A lone tryptophan sat among leucine and phenylalanine side chains on the bacterial ribonuclease VapC, in a patch rimmed by lysines and arginines. That patch was the target site for a 65-residue minibinder. The structures and binding effects here were all computed, and experiments might show otherwise.

The target sequence: MYLVDTNVISEARKGRKANPGVNRFFKDTAAAGTPLFISVITVGEIRRGIELMRHRGDLPQMRRLETWLEKLLADFGEQVLEFGREEAQIWGRLCVPHPENAIDKQIAAIALTRDLTLVTRNTSHFSRLGPVIVNPFDPA

The starting binder: LSEIERELEELIKSGKPTKSEAQYLFFMVFGDDDDDDDDEDRERLKELYEELRRVFIEKKRRERQ

Here is the predicted structure of the unmutated complex.
């Protein structure tokens, strides 16, 4: 089962023009029936991007991304994973001695709590944190 | 475009779409790459996706027994 991070979701939003490895990953997991999850951290990062567009006055793009996010959340439903007390304890451990990339470590904490494979472009951000990592941008 | 439409129609007819299939097709239907498509073609794909979602929801309802 997979936890898909923000950079992979953002790439998938490009649809047919997305990286071929990313599109193949989603098609292969669909064929295999493998559950896919995203975290509330990814939801927050997407909302941050929407609010940046609103702040800059790029309202057409802001509305497009907002409609897309609404449908993404409806489609994923219960497969949008929360960051709760158990994840917070793990996150605190992951931040010592290396506090950098703290938001990525929150995503890693969710992956560890639920025993999920983390799907990301930024493998170096998650190396040695514990989750199994897959980078769909790299060909097999 | 016609391949995505065909996949949607096949899954709707089957009555057994998986969650992962719906997630994949969501990205294909609502992607940012459709600027050159006919507006009617895009609306048809969106209508088919919404029908797929209804089929998926109904499948999950039956499985709750």
């Amino acid at each position: 089962m997979y936890l898909v991070d923000t950079n992979v979701i953002s790439e998938a939003r490009k649809g047919r023009k997305a990286n071929p490895g990313v599109n193949r990953f989603f098609k292969d997991t669909a064929a295999a029936g493998t559950p896919l999850f995203i975290s509330v951290i990814t939801v927050g990062e997407i909302r941050r991007g929407i609010e940046l567009m609103r702040h800059r006055g790029d309202l057409p793009q802001m509305r497009r991304l907002e409609t897309w996010l609404e449908k993404l959340l409806a489609d994923f439903g219960e497969q949008v994973l929360e960051f709760g007390r158990e994840e917070a304890q793990i996150w605190g451990r992951l931040c010592v001695p290396h506090p950098e990339n703290a938001i990525d470590k929150q995503i890693a904490a969710i992956a560890l709590t639920r025993d999920l494979t983390l799907v990301t472009r930024n493998t170096s951000h998650f190396s040695r944190l514990g989750p199994v990592i897959v980078n769909p941008f790299d060909p097999a | 475009l016609s391949e995505i439409e065909r996949e949607l129609e096949e899954l709707i007819k089957s009555g057994k779409p998986t969650k992962s299939e719906a997630q994949y097709l969501f990205f294909m239907v609502f992607g940012d790459d459709d600027d050159d498509d006919d507006d009617e073609d895009r609306e048809r794909l969106k209508e088919l996706y919404e029908e797929l979602r209804r089929v998926f929801i109904e499948k999950k309802r039956r499985e709750r027994q």

The binder's second helix lay against that tryptophan, target W68, and against target F26, L72 and F76. An acidic binder loop then reached toward target R13 and R16.

The first variant was Q23N, at a binder glutamine that rested on target F76. Bearing this substitution, the binder was predicted to bind more strongly, and the change was kept. The asparagine still met F76 and added a hydrogen bond to target Q79, so a shorter side chain may have fitted better here.

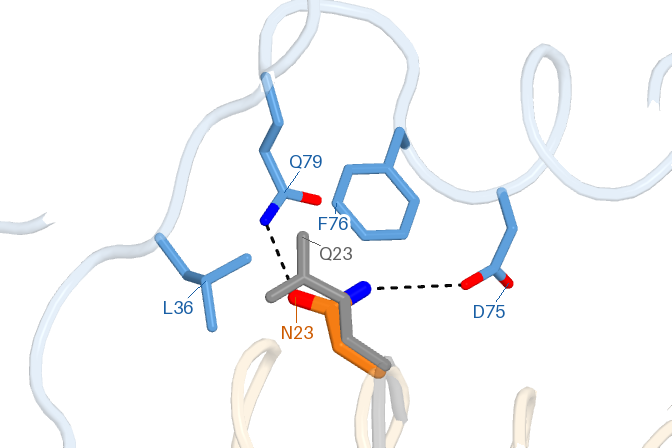
Q23N beside target L36, D75, F76 and Q79, with the old side chain gray, the new one orange and target residues blue. In every panel, a dashed line is a polar contact in that particular model; a bond that most other predictions lack is treated as absent in the text.

T18N/F56Y changed a loop threonine that grazed target A30 and a third-helix phenylalanine with no lasting target contact. In the calculations, the pair appeared to boost binding greatly, and both were carried forward. Binder N18 hydrogen-bonded to the A30 backbone, while Y56 stayed off the target. That bond was a plausible cause, though neither substitution was tested alone.

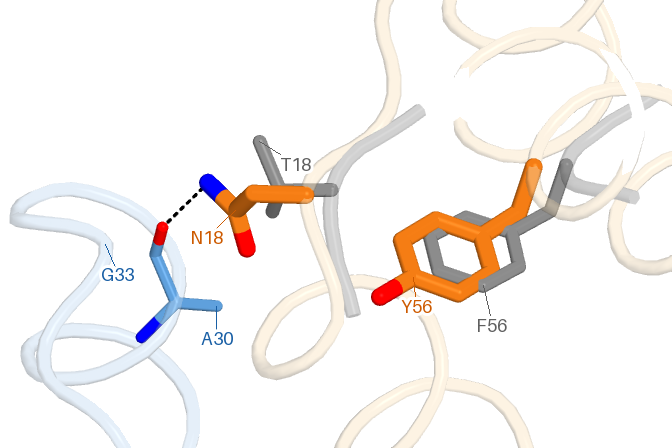
T18N/F56Y, shown with target A30 and G33.

K19Y replaced a second-helix lysine that hydrogen-bonded to the backbone of target D75 and leaned on Q79. Relative to the best design so far, it made the modelled interaction far weaker. Tyrosine lay against target P35 and Q79, which apparently could not make up for the lost backbone bond.

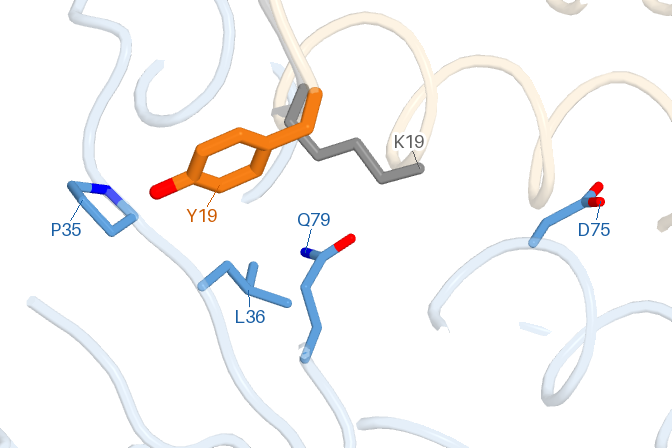
K19Y near target P35, L36, D75 and Q79.

N23Q/M28R altered the asparagine bonded to target Q79 and a second-helix methionine lying over target G15 and R16. In silico, affinity fell sharply. Glutamine lost the Q79 bond, and arginine only brushed the methionine's partners. A positive charge beside target R16 may have compounded the loss.

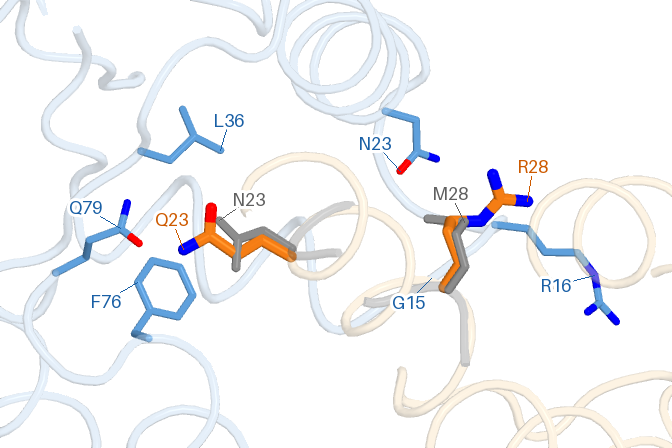
N23Q/M28R with target G15, R16, N23, L36, F76 and Q79.

Next came K19R/F27L, changing that same lysine and a second-helix phenylalanine nestled among target A12, F26, W68, L72 and F76. The predicted call was much reduced binding. Arginine kept the backbone bond and added others, but leucine, while reaching target I9, lost W68, L72 and F76. An underfilled hydrophobic patch seemed the likelier explanation, although the substitutions were not separated.

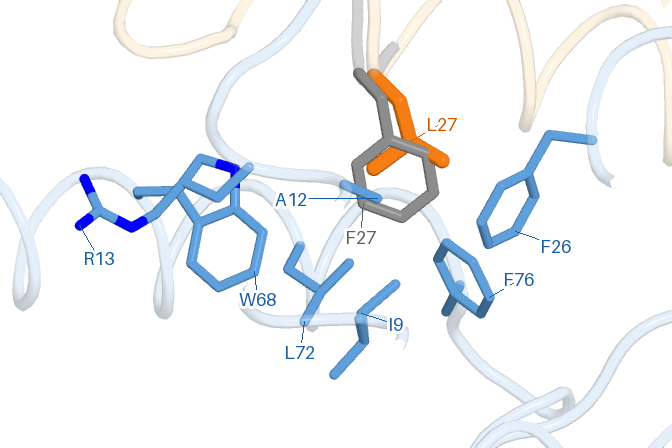
F27L among target I9, A12, R13, F26, W68, L72 and F76.

N23Q/M28E revisited the asparagine at target Q79 and the methionine at target G15 and R16. Compared with the best design so far, it greatly weakened the computed association. No reliable bound arrangement emerged, so contacts could not explain why. Both charges had now fared badly at position 28, but always alongside N23Q.

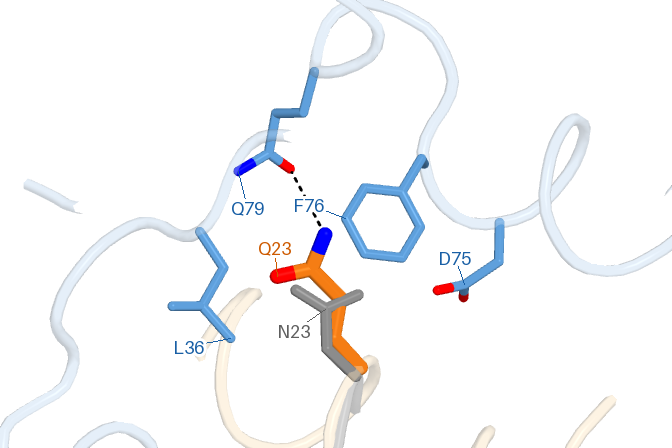
N23Q beside target L36, D75, F76 and Q79.

In E3W/E21Q/R42P/Y49H, binder E3 had formed a salt bridge with target K27, E21 had touched target A30, R42 had lacked a steady partner, and Y49 had hydrogen-bonded to target D75. With these substitutions, predicted binding strength was about unchanged, and none was kept. The K27 bridges vanished and histidine scarcely reached D75, but new contacts, including binder I4 against target R16, may have compensated.

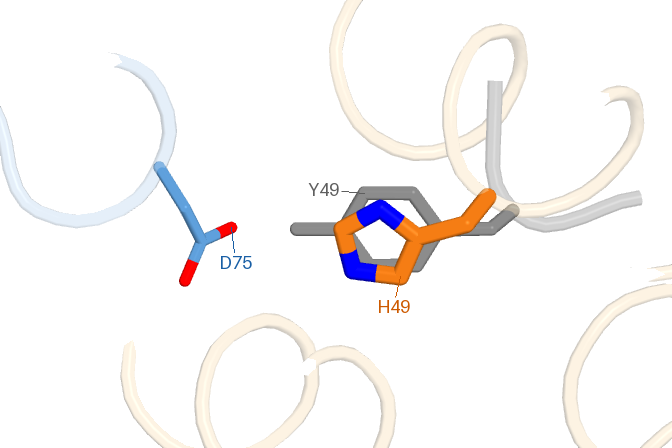
Y49H next to target D75.

R53K exchanged a third-helix arginine that formed a salt bridge with target D75. By the calculations, it appeared to boost binding, and it was retained. Lysine made the same bridge and the same packing, so the contacts left this gain unexplained.

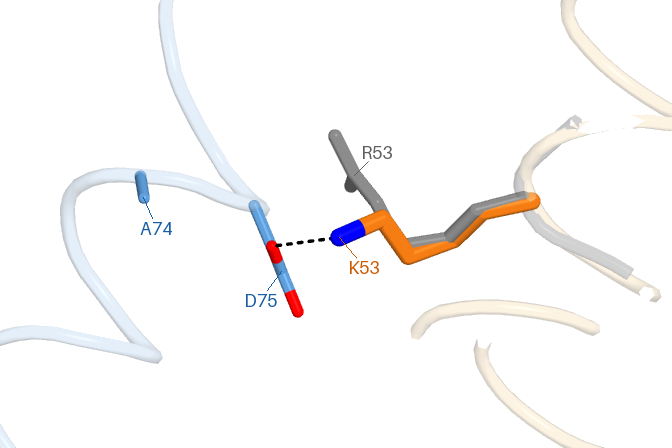
R53K with target A74 and D75.

L1R/N23L/D34N/E47R replaced a leucine on target R16, the asparagine against target L36, F76 and Q79, an aspartate skimming target K17, and a glutamate without steady contact. Against the best design so far, the set made the predicted interaction stronger, and all four were adopted. Binder L23 gave up the Q79 bond but stayed against L36 and F76, while the other three held no lasting contacts. A compact hydrophobic side chain plausibly suited those greasy neighbours, though the shift in overall charge could also have mattered.

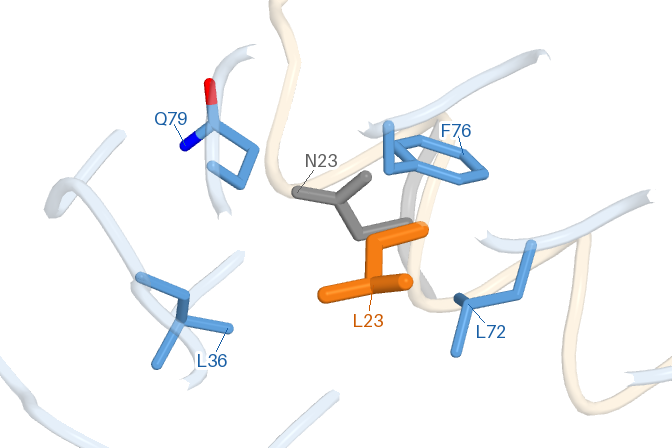
N23L among target L36, L72, F76 and Q79.

F26N/F27Y/M28S/D32Y changed both binder phenylalanines touching target W68, the methionine over target G15, R16 and N23, and a loop aspartate that held target R13 by backbone and side chain. In silico, affinity dropped steeply, and the binder could not be placed with confidence. Making the hydrophobic face polar while removing a salt bridge probably cost too much, but no single substitution could be blamed.

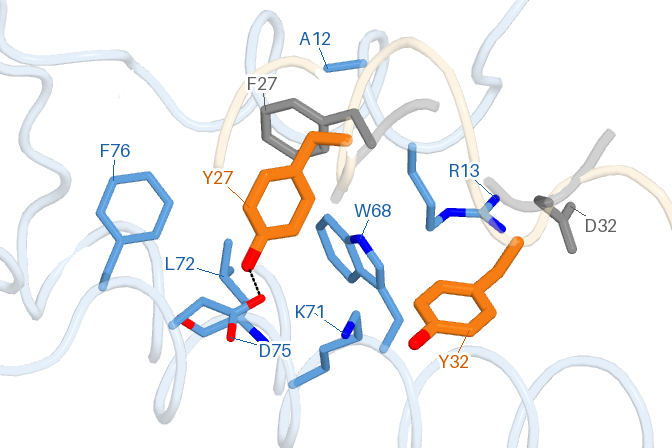
F27Y/D32Y with target A12, R13, W68, K71, L72, D75 and F76.

Then came K19N, at the lysine that now lay along target F76 and Q79 while bonding to the D75 backbone. The prediction was reduced binding. Of those partners, asparagine kept only Q79. As with tyrosine, the result suggested that lysine's long, flexible reach to the backbone was useful.

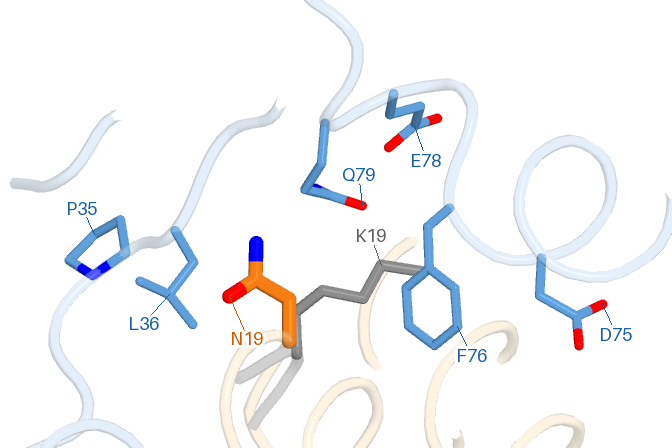
K19N near target P35, L36, D75, F76, E78 and Q79.

K13A/D33G replaced a first-helix lysine with no steady target partner and a loop aspartate resting on target K17. Relative to the best design so far, it left the modelled association essentially unaltered and was not kept. The glycine backbone hydrogen-bonded to target K14 and R16, perhaps offsetting the lost side chain.

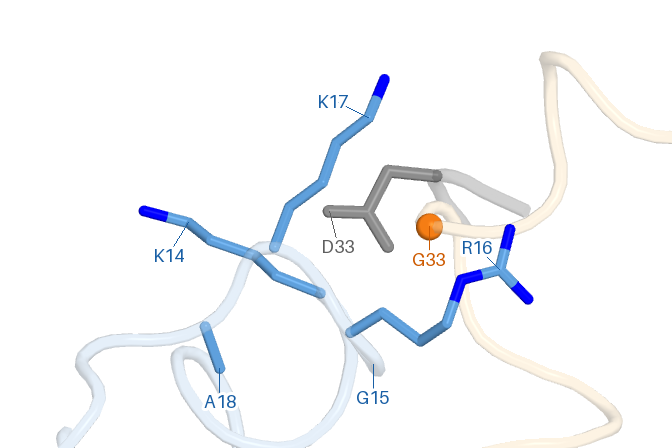
D33G beside target K14, G15, R16, K17 and A18.

E21A/D33G removed that same aspartate from target K17 and shortened a second-helix glutamate touching target A30. Bearing this pair, the binder was expected to bind far less strongly. Alanine still touched A30 and glycine bonded to the backbone of target R13, but binder K19 traded its D75 and F76 contacts for a bridge to target E78. Since D33G had been tolerated with K13A, suspicion fell on E21A, possibly acting indirectly.

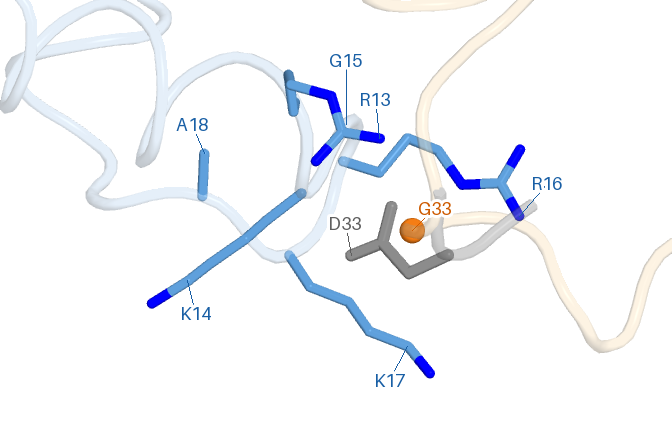
D33G beside target R13, K14, G15, R16, K17 and A18.

F26H/F30V changed two second-helix rings, the first against target W68, K71, L72 and F76, the second against K71. In the calculations, it appeared to compromise binding severely, leaving no trustworthy pose. A polar histidine and a small valine probably offered too little nonpolar surface, though their shares remained unknown.

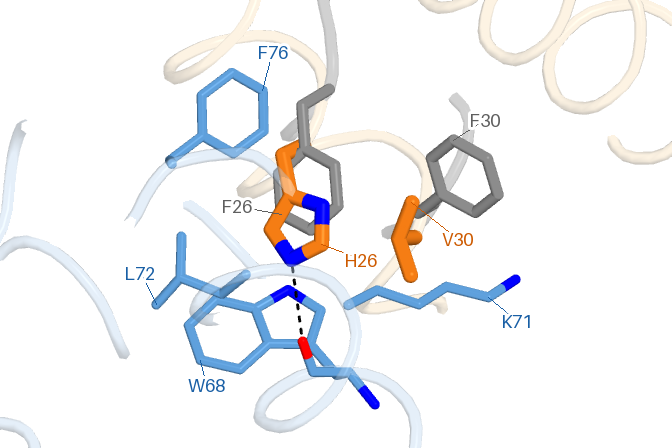
F26H/F30V with target W68, K71, L72 and F76.

D37L replaced a loop aspartate that formed a salt bridge with target R16. Compared with the best design so far, it made the predicted interaction neither clearly stronger nor weaker, and it was set aside. Leucine found no steady partner, suggesting that the bridge had contributed little, as is common for solvent-exposed ion pairs.

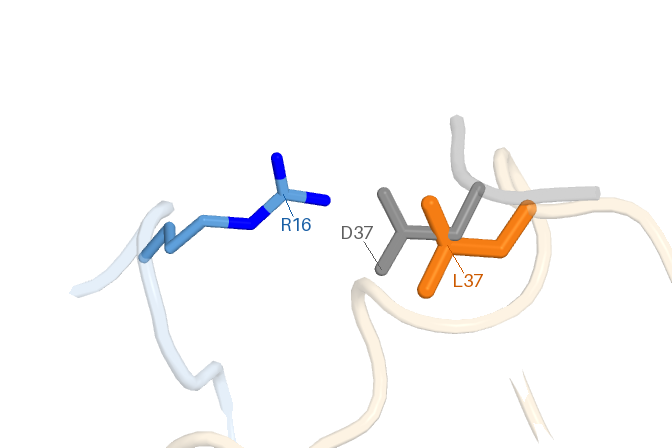
D37L next to target R16.

L23R/F30S/D33P/D35N altered the leucine on target L36 and F76, the phenylalanine on target K71, and two aspartates at target K17. In silico, affinity was far lower, with no dependable pose to inspect. Charge in a hydrophobic spot, a lost ring, or a stiffer and less acidic loop could each have contributed.

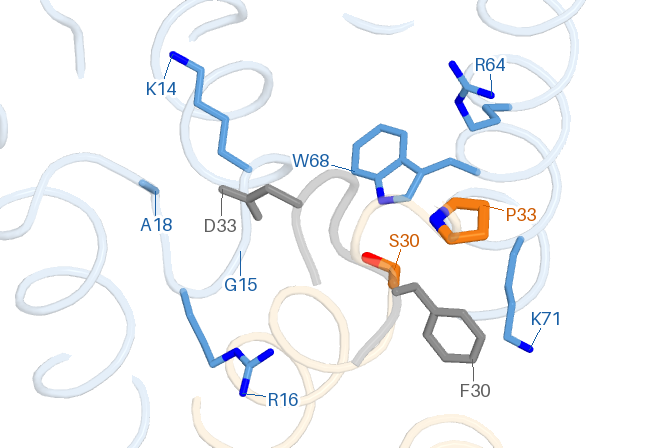
D33P/F30S laid onto the earlier design's pose, with target K14, G15, R16, A18, R64, W68 and K71.

Attention turned to L23Y/K53D, at the leucine on target L36 and F76 and the lysine bridging to target D75. The predicted call was greatly reduced binding, and the binder's placement was uncertain. Tyrosine may have been too bulky, and aspartate may have repelled D75, but neither effect was isolated.

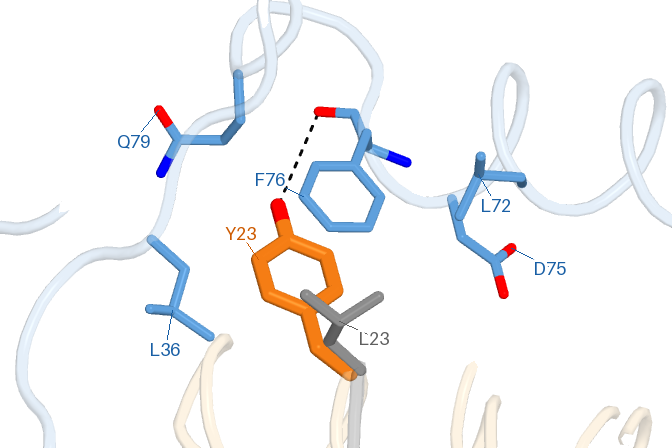
L23Y among target L36, L72, D75, F76 and Q79.

The best design overall was therefore the ninth variant, carrying L1R/T18N/Q23L/D34N/E47R/R53K/F56Y relative to the start. It was predicted to bind far better than the starting binder, with a confidently modelled interface.

Its sequence: RSEIERELEELIKSGKPNKSEALYLFFMVFGDDNDDDDDEDRERLKRLYEELKRVYIEKKRRERQ

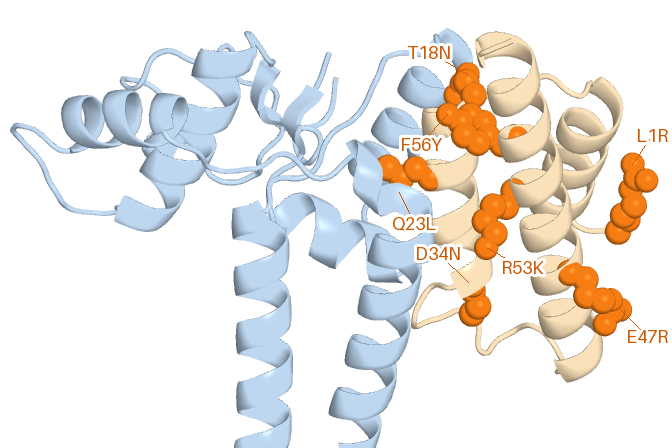
The whole final complex, with the target pale blue, the binder pale orange and side chains that differ from the start as orange spheres.

So what did this target want? The predictions favored a hydrophobic second helix, with binder F26 and F27 against target W68, F30 along target K71, and M28 over target G15 and R16, although these were only ever changed in combinations. Beside target L36 and F76, they favored a compact residue at binder position 23, with asparagine beating glutamine and leucine appearing in the best design.

Around that core, they favored binder N18 and K19 bonding to the target's backbone, and a positive residue at 53, preferably lysine, facing target D75. Binder E21 and D32 seemed prudent to keep, whereas the salt bridge from D37 looked dispensable. The things to avoid, by these predictions, were replacing binder K19, shrinking the aromatic face or making it polar, and combinations that put charge at 23 or 28, bulk at 23, or an acid at 53.